The starting design is a nanobody that sits against a helical patch on a putative pterin-4-alpha-carbinolamine dehydratase from Cyanophyceae. Structures and outcomes alike come from computation, and nothing here has been measured.

Target sequence: MSELLSEASIKEKISSLTDWDKIGTSLRRTKKLENFVEAIAFVNKLVEPAEVANHHPDISISYNKVTINLTTHDAGGLTQKDFDLAKVISQIE

Starting nanobody: EVQLVESGGGLVQTGDSLRLSCAASGSSFSDNPTAWFRQAPGKQRELVARVMEDDSTSYADFAKVRFTISRDTAKQTVYLQMSSLRPEDTAVYYCAVVEEDKLYWGQGTQVTVSS

Structure prediction before any mutation:
Amino acid sequence: MSELLSEASIKEKISSLTDWDKIGTSLRRTKKLENFVEAIAFVNKLVEPAEVANHHPDISISYNKVTINLTTHDAGGLTQKDFDLAKVISQIE
Amino acid sequence: EVQLVESGGGLVQTGDSLRLSCAASGSSFSDNPTAWFRQAPGKQRELVARVMEDDSTSYADFAKVRFTISRDTAKQTVYLQMSSLRPEDTAVYYCAVVEEDKLYWGQGTQVTVSS
Repeated sequence: MSELLSEASIKEKISSLTDWDKIGTSLRRTKKLENFVEAIAFVNKLVEPAEVANHHPDISISYNKVTINLTTHDAGGLTQKDFDLAKVISQIE
Repeated sequence: EVQLVESGGGLVQTGDSLRLSCAASGSSFSDNPTAWFRQAPGKQRELVARVMEDDSTSYADFAKVRFTISRDTAKQTVYLQMSSLRPEDTAVYYCAVVEEDKLYWGQGTQVTVSS
């Protein structure tokens, strides 16, 4: 059971997390790839980390842009799971 | 540095059982989600089972009845007990852990099930 992070904790954690923005109660990152094939390849690389963590992002693809949103729906906001997975995703090229 | 070593694979007959082990060094399984994946020749790697930090488990549909994942934190080892093995279970089995923003994999252990 994941607990909501306090605003102070979120502020601290977001400061060390590059390429992600806090949008409402979510973390969001948009990555621009060279073309649609590369966008799909990037999305496929997200499968294994999400499956291991049992935490799955909302993903949208617009041609060569992939937008990733992370939130913990059951908690109604951001939890440590969101930040843990965001850090892993940040290491994926 | 996290290192994972799988063992327990081999050649078995349809209907046999096997227990796979994944031993970790440089990591604590008690704090990290851990999973088994498998990859058959020419296929993509697929989740088999996972165990979460709170010891809750979940399984792929093909594994729900026949496979059991468990963890021994004192030994830093995760197990996959496989029963009623079938030829379609033939694959390389890998364990994986997410620790400090990286996904780590073992080298894999081959399971071959003959008809």

Numbering runs sequentially along each chain, without an antibody scheme. The binder's P33 and A35 (CDR1), F37 (framework) and V98 (CDR3) gather around target V52. In CDR2, R50 forms a salt bridge with target E51 and hydrogen bonds with the E51 backbone and N54, while M52 rests on target A53 and N54. In CDR3, D101 lies against target K87, and L103 against target E48 and P49. Framework L47 and W105 meet target E51 and E48, respectively. Each variant is built on, and compared with, the current lead, initially this design.

## Variant 1

What does A35S do to the strength of the complex?

Result: It weakens it, by prediction. Alanine fits against target V52, whereas serine only grazes E51 and V52. Binder P33 also slips off V52, and other contacts rearrange. A hydroxyl probably suits this nonpolar spot poorly.

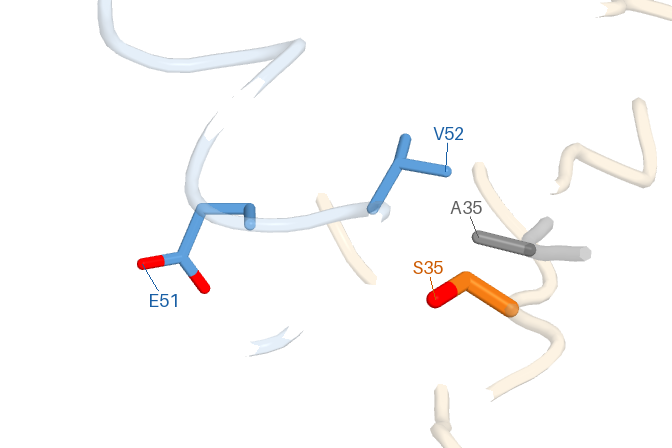
A35S beside target E51 and V52, with the old side chain gray, the new one orange and target residues blue. Throughout, dashed lines are the polar contacts of just the one model drawn; the text goes by what most predictions agree on, which may be fewer bonds.

## Variant 2

Does R50T/D101P raise binding?

Result: It doesn't; predicted binding falls sharply. No reliable bound arrangement emerges. Threonine lacks the reach and charge that link R50 to target E51, and proline constrains CDR3 near target K87. Either edit could be responsible.

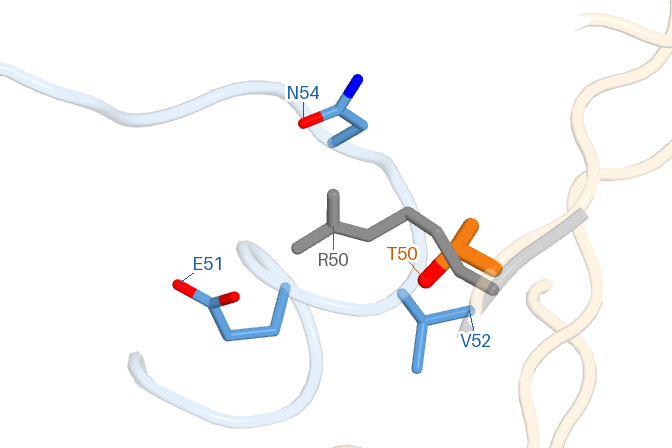
R50T with target E51, V52 and N54.

## Variant 3

How does binding shift, if at all, with V98T/L103T?

Result: It shifts far downward in the prediction, and the binder's placement becomes uncertain. Both edits put polar groups into CDR3 where hydrocarbon covered target V52, E48 and P49. That may spoil the packing, though their effects cannot be separated.

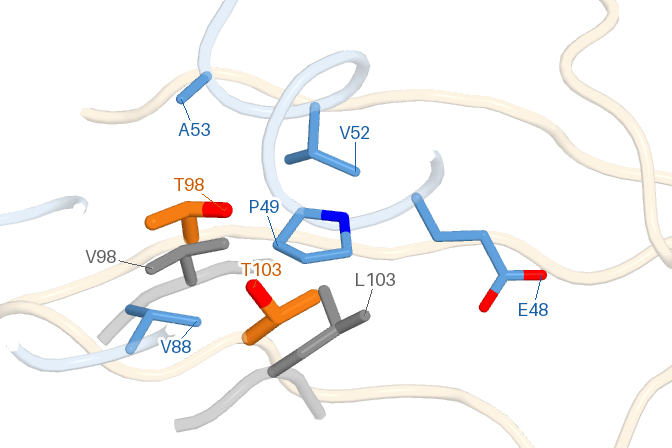
V98T/L103T with target E48, P49, V52, A53 and V88.

## Variant 4

Does P33F/R50Y leave the binder's affinity intact?

Result: No, predicted affinity drops steeply, with no dependable docking. Large rings replace both the compact proline on target V52 and A53 and the arginine paired with target E51. Crowding and lost charge are both plausible causes.

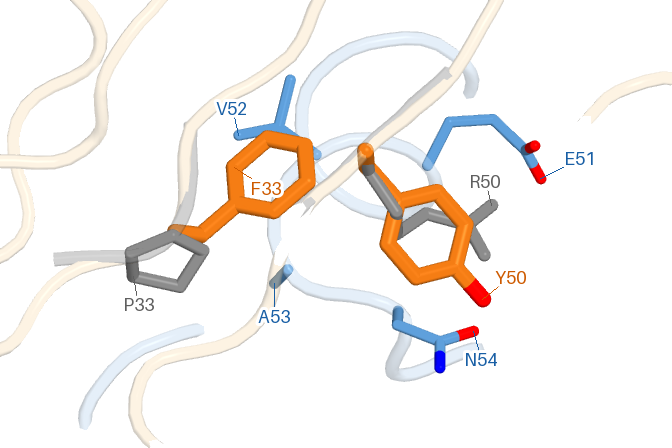
P33F/R50Y laid onto the earlier design's pose, with target E51, V52, A53 and N54.

## Variant 5

What happens to binding with R50Y alone?

Result: It likely goes down a long way. Again no convincing complex forms, so this edit suffices without P33F. Tyrosine cannot make a salt bridge with target E51, and its rigid ring probably cannot reproduce arginine's hydrogen bonds.

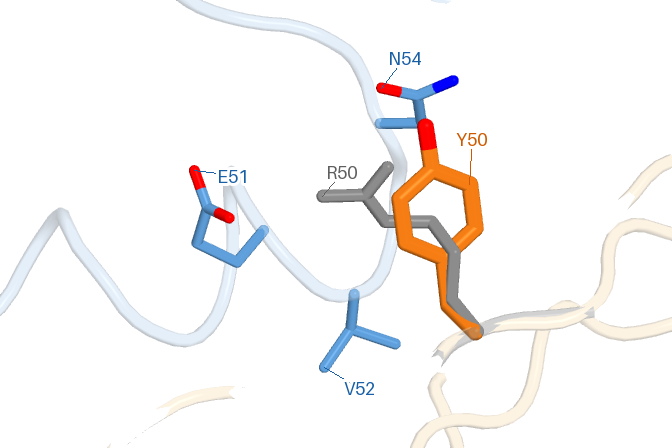
R50Y laid onto the earlier design's pose, with target E51, V52 and N54.

## Variant 6

What does A96Y do to the strength of the complex?

Result: It is predicted to weaken it. This CDR3 alanine only brushes target V52, while tyrosine presses on E48 and V52. However, binder P33 and V98 leave V52, and R50 loses its salt bridge. The ring seems to displace more useful contacts.

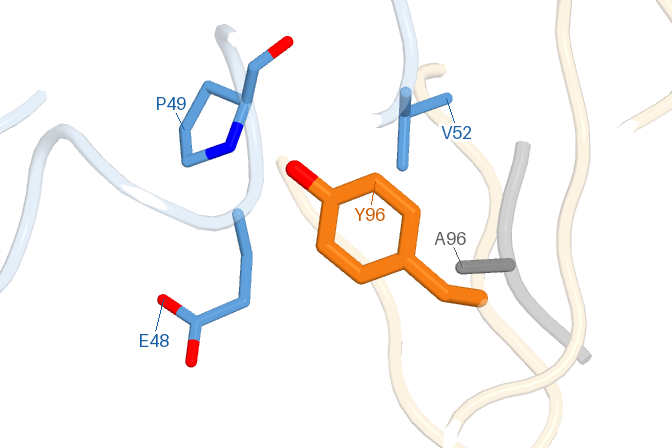
A96Y with target E48, P49 and V52.

## Variant 7

Does M52R raise binding?

Result: It doesn't; computed binding drops heavily. Methionine lies on target A53 and N54, and arginine leaves the binder without a credible position. A charged group may be hard to accommodate there, but no new contacts are available to confirm this.

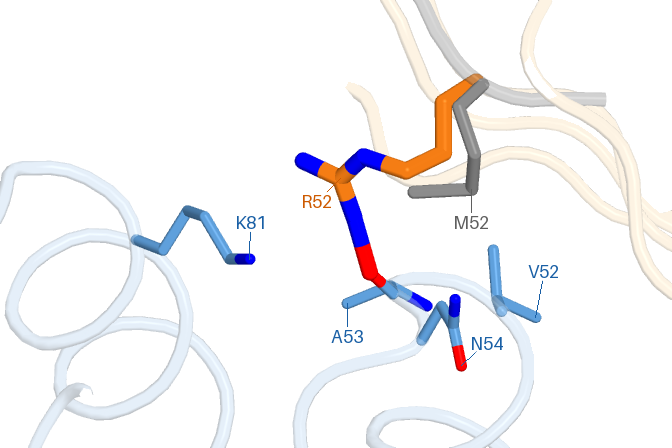
M52R with target V52, A53, N54 and K81.

## Variant 8

Which way, if any, does P33Q/R50S move binding?

Result: It shifts downward in the prediction. Glutamine keeps target A53 but not V52, and serine gives up arginine's bonds to target E51 and N54. Binder E53 also approaches the like-charged target D84. Any of these could contribute.

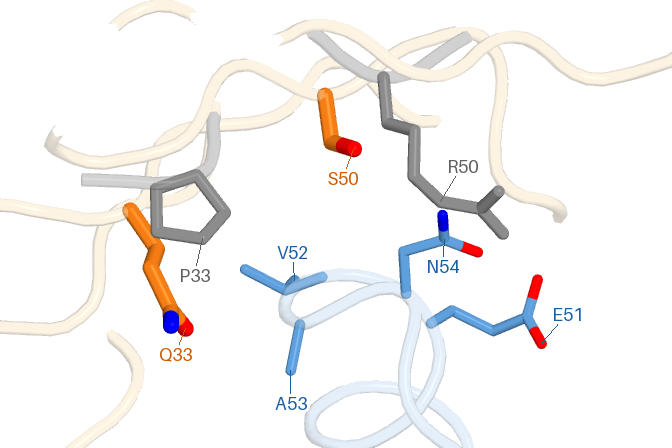
P33Q/R50S with target E51, V52, A53 and N54.

## Variant 9

Does D101G/K102R leave the binder's affinity intact?

Result: Predicted affinity actually increases, and this becomes the current lead. Where aspartate leaned on target K87, the glycine backbone hydrogen bonds to the target's V88 backbone and to Q91. Lysine hardly reached target V88, but arginine lies against Q91 and hydrogen bonds to it. The binder also gains an E100 backbone bond to target K87 and a salt bridge from framework R45 to target E48. Glycine may let the loop settle closer, though either edit could supply the gain.

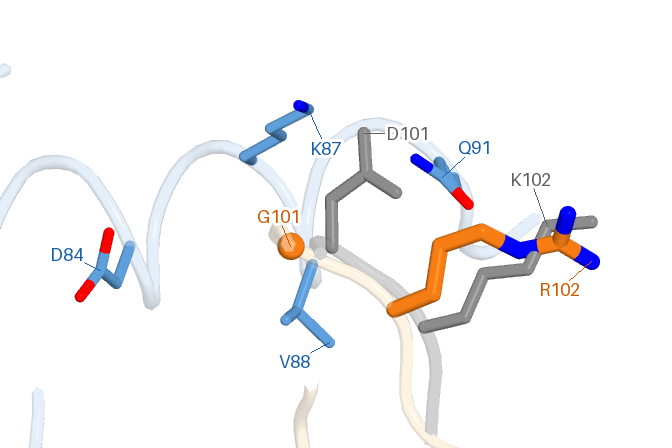
D101G/K102R with target D84, K87, V88 and Q91.

## Variant 10

What happens to binding in the M52L variant?

Result: It likely stays put. Leucine covers target A53 and N54 as methionine does, suggesting that a similarly sized nonpolar side chain will serve. Binder E53 nears target D84 without evident net cost. The current lead keeps M52.

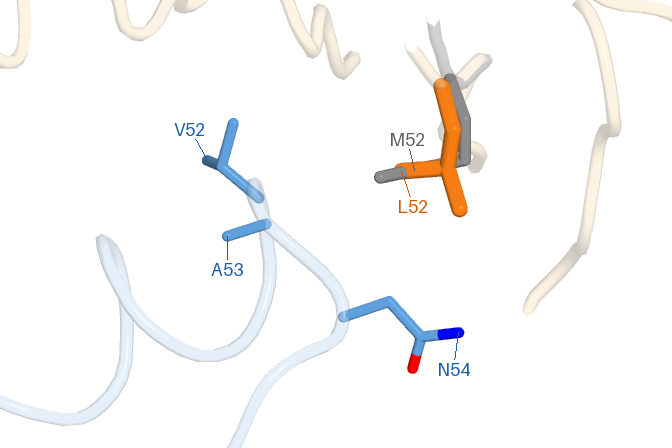
M52L with target V52, A53 and N54.

## Variant 11

What does D54T/A96M do to the strength of the complex?

Result: It weakens the modelled complex. The CDR2 edit removes only a glancing contact with target M1. M96 reaches target V52, but binder P33 and F37 lose hold of it. This resembles the crowding suspected with A96Y, although D54T may contribute.

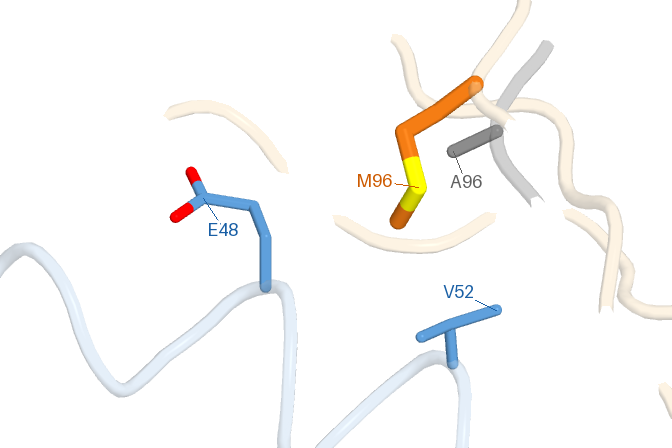
A96M with target E48 and V52.

## Variant 12

Does G101K raise binding?

Result: It doesn't; it greatly lowers predicted binding. Lysine sits against target K87, itself positive, and the backbone bonds to target V88 and Q91 disappear. So do binder E100's backbone bond and R45's salt bridge. R102 is still present, so the loop's close fit appears to depend on glycine.

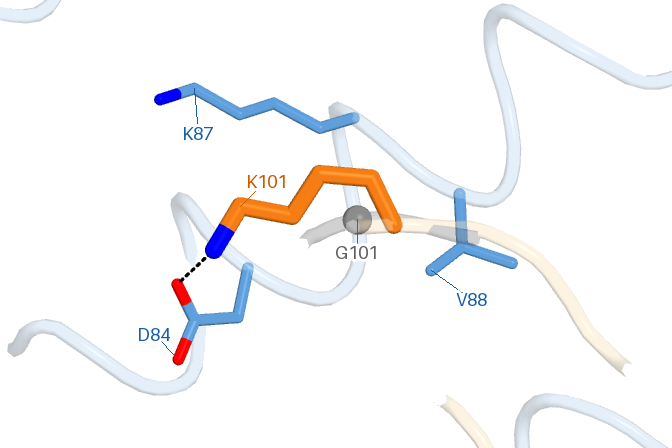
G101K with target D84, K87 and V88.

## Variant 13

How does binding shift, if at all, with L103Y?

Result: It is expected to shift downward. Tyrosine keeps leucine's contact with target P49, adds V88 and hydrogen bonds to E48. Yet binder E100 loses its backbone bond to target K87. The larger ring may nudge CDR3 out of place.

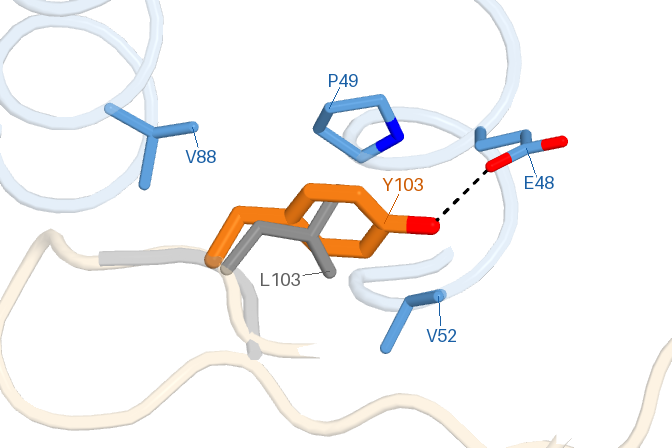
L103Y with target E48, P49, V52 and V88.

## Variant 14

Does V98I leave the binder's affinity intact?

Result: Computed affinity in fact rises, and V98I joins the current lead. Valine rests on target V52, while isoleucine also reaches A53 and V88, and binder L103 now meets V52. The extra carbon seems to fill a nonpolar gap without displacing its neighbours.

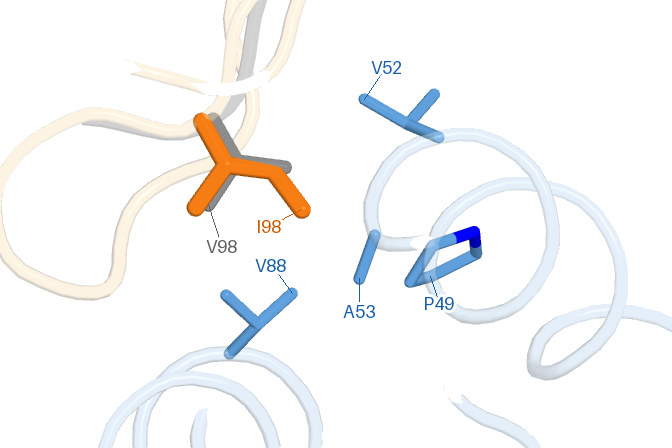
V98I with target P49, V52, A53 and V88.

## Variant 15

What happens to binding in the R50N/I98Y variant?

Result: It likely goes down sharply. Asparagine keeps the bond to the target's E51 backbone but loses the salt bridge and N54. Tyrosine leaves target V52 and bonds to the backbone of target D84 and L85, while binder G101 loses its bond to target Q91. Both edits may be costly.

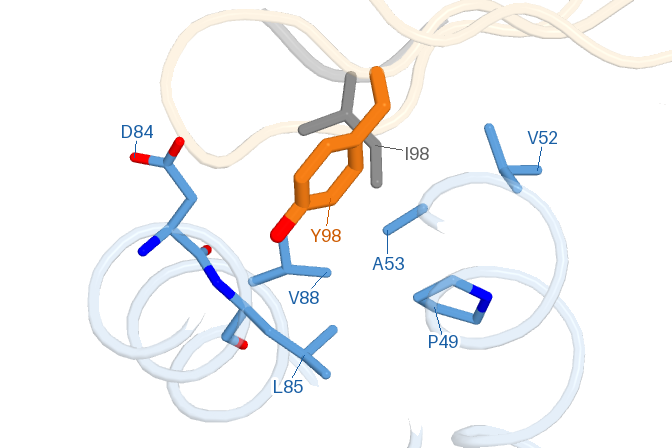
I98Y with target P49, V52, A53, D84, L85 and V88.

## Variant 16

What does F29V/M52L do to the strength of the complex?

Result: Nothing notable is predicted. Position 29 in CDR1 has no lasting target contact with either residue. L52 keeps target N54 but not A53, and binder L103 leaves target V52, apparently at little cost. Neither edit is carried forward.

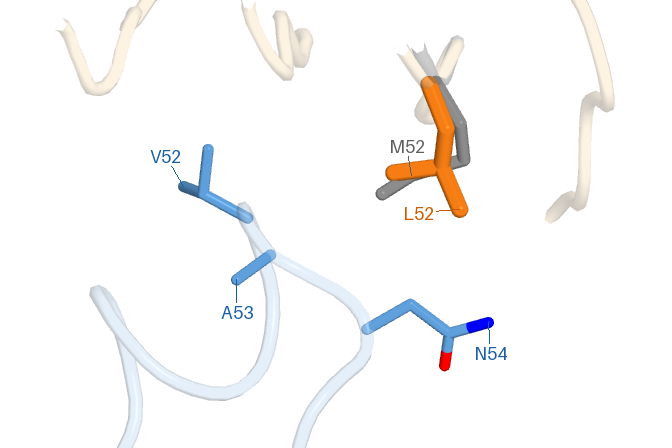
M52L with target V52, A53 and N54.

## Variant 17

Does A96P/E100R raise binding?

Result: It doesn't; predicted binding is flat. Compact proline settles on target V52 as binder A35 leaves it. Position 100 only skims the target near K87 with either charge. Gains and losses elsewhere seem to balance, and the current lead is unchanged.

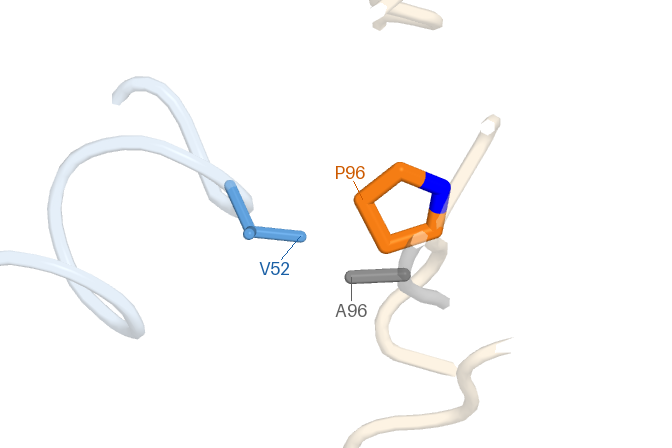
A96P with target V52.

## Variant 18

Which way, if any, does I98W move binding?

Result: It shifts far downward in the prediction. Tryptophan keeps isoleucine's partners and adds target P49, D84 and L85, but binder G101 loses its backbone bonds to target V88 and Q91. The ring probably props the loop away from the helix.

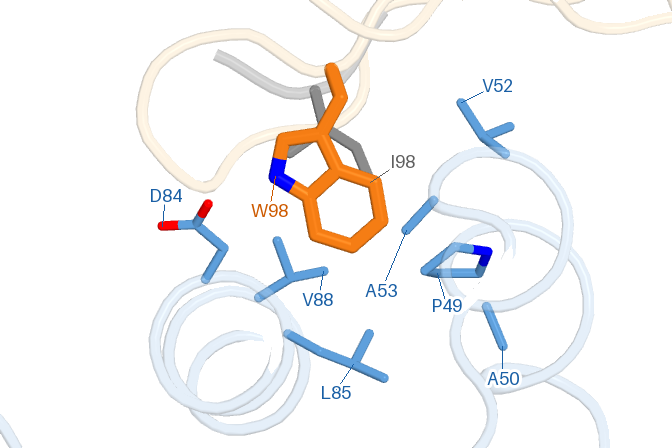
I98W with target P49, A50, V52, A53, D84, L85 and V88.

## Variant 19

Does L103F leave the binder's affinity intact?

Result: No, predicted affinity drops. Phenylalanine adds target E48 and V88 to leucine's P49 and V52, but binder R45 loses its salt bridge to E48. As with tyrosine, a ring here seems to disturb nearby polar contacts.

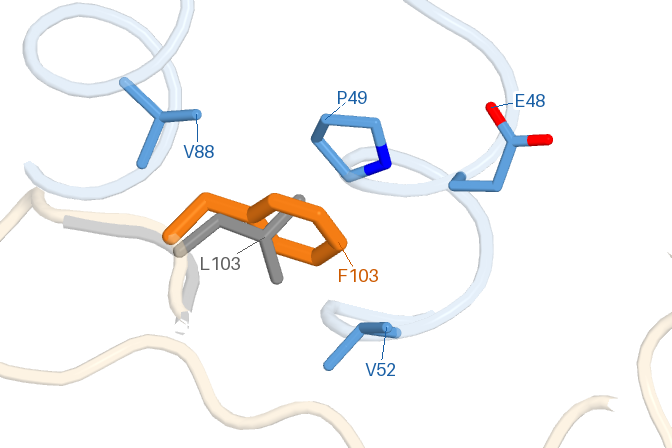
L103F with target E48, P49, V52 and V88.

## The overall best design

The best design carries V98I/D101G/K102R. It is predicted to bind far better than the start, with moderate confidence in its interface.

Final nanobody: EVQLVESGGGLVQTGDSLRLSCAASGSSFSDNPTAWFRQAPGKQRELVARVMEDDSTSYADFAKVRFTISRDTAKQTVYLQMSSLRPEDTAVYYCAVIEEGRLYWGQGTQVTVSS

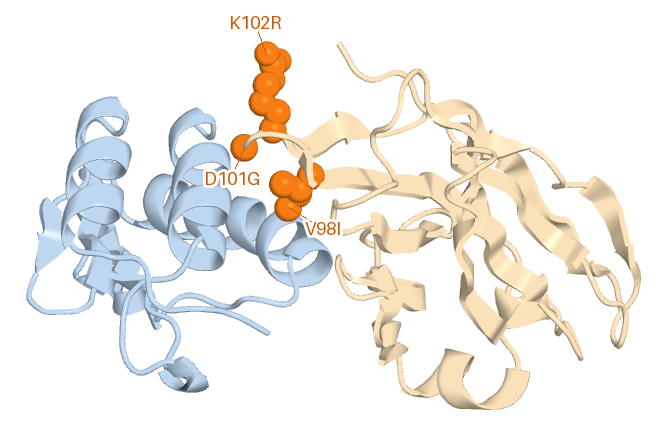
The whole final complex, with the target pale blue, the binder pale orange and side chains that differ from the start as orange spheres.

## What this target wants

The predictions favor a snug nonpolar cover over target P49, V52, A53 and V88. On the binder, that means P33, A35 and F37, isoleucine at 98, leucine at 103 and a compact residue at 96. Methionine or leucine suits binder position 52, beside target A53 and N54.

Around that patch, they favor R50 for target E51 and N54, R45 and W105 for target E48, and glycine at 101, whose backbone bonds to target V88 and Q91. R102 arrives with that glycine, but its own contribution is unresolved.

They disfavor replacing R50 or G101, serine at 35, arginine at 52, and aromatic rings at 96, 98 or 103. Those rings touch more of the target yet lower predicted binding, apparently by disrupting hydrogen bonds and salt bridges nearby.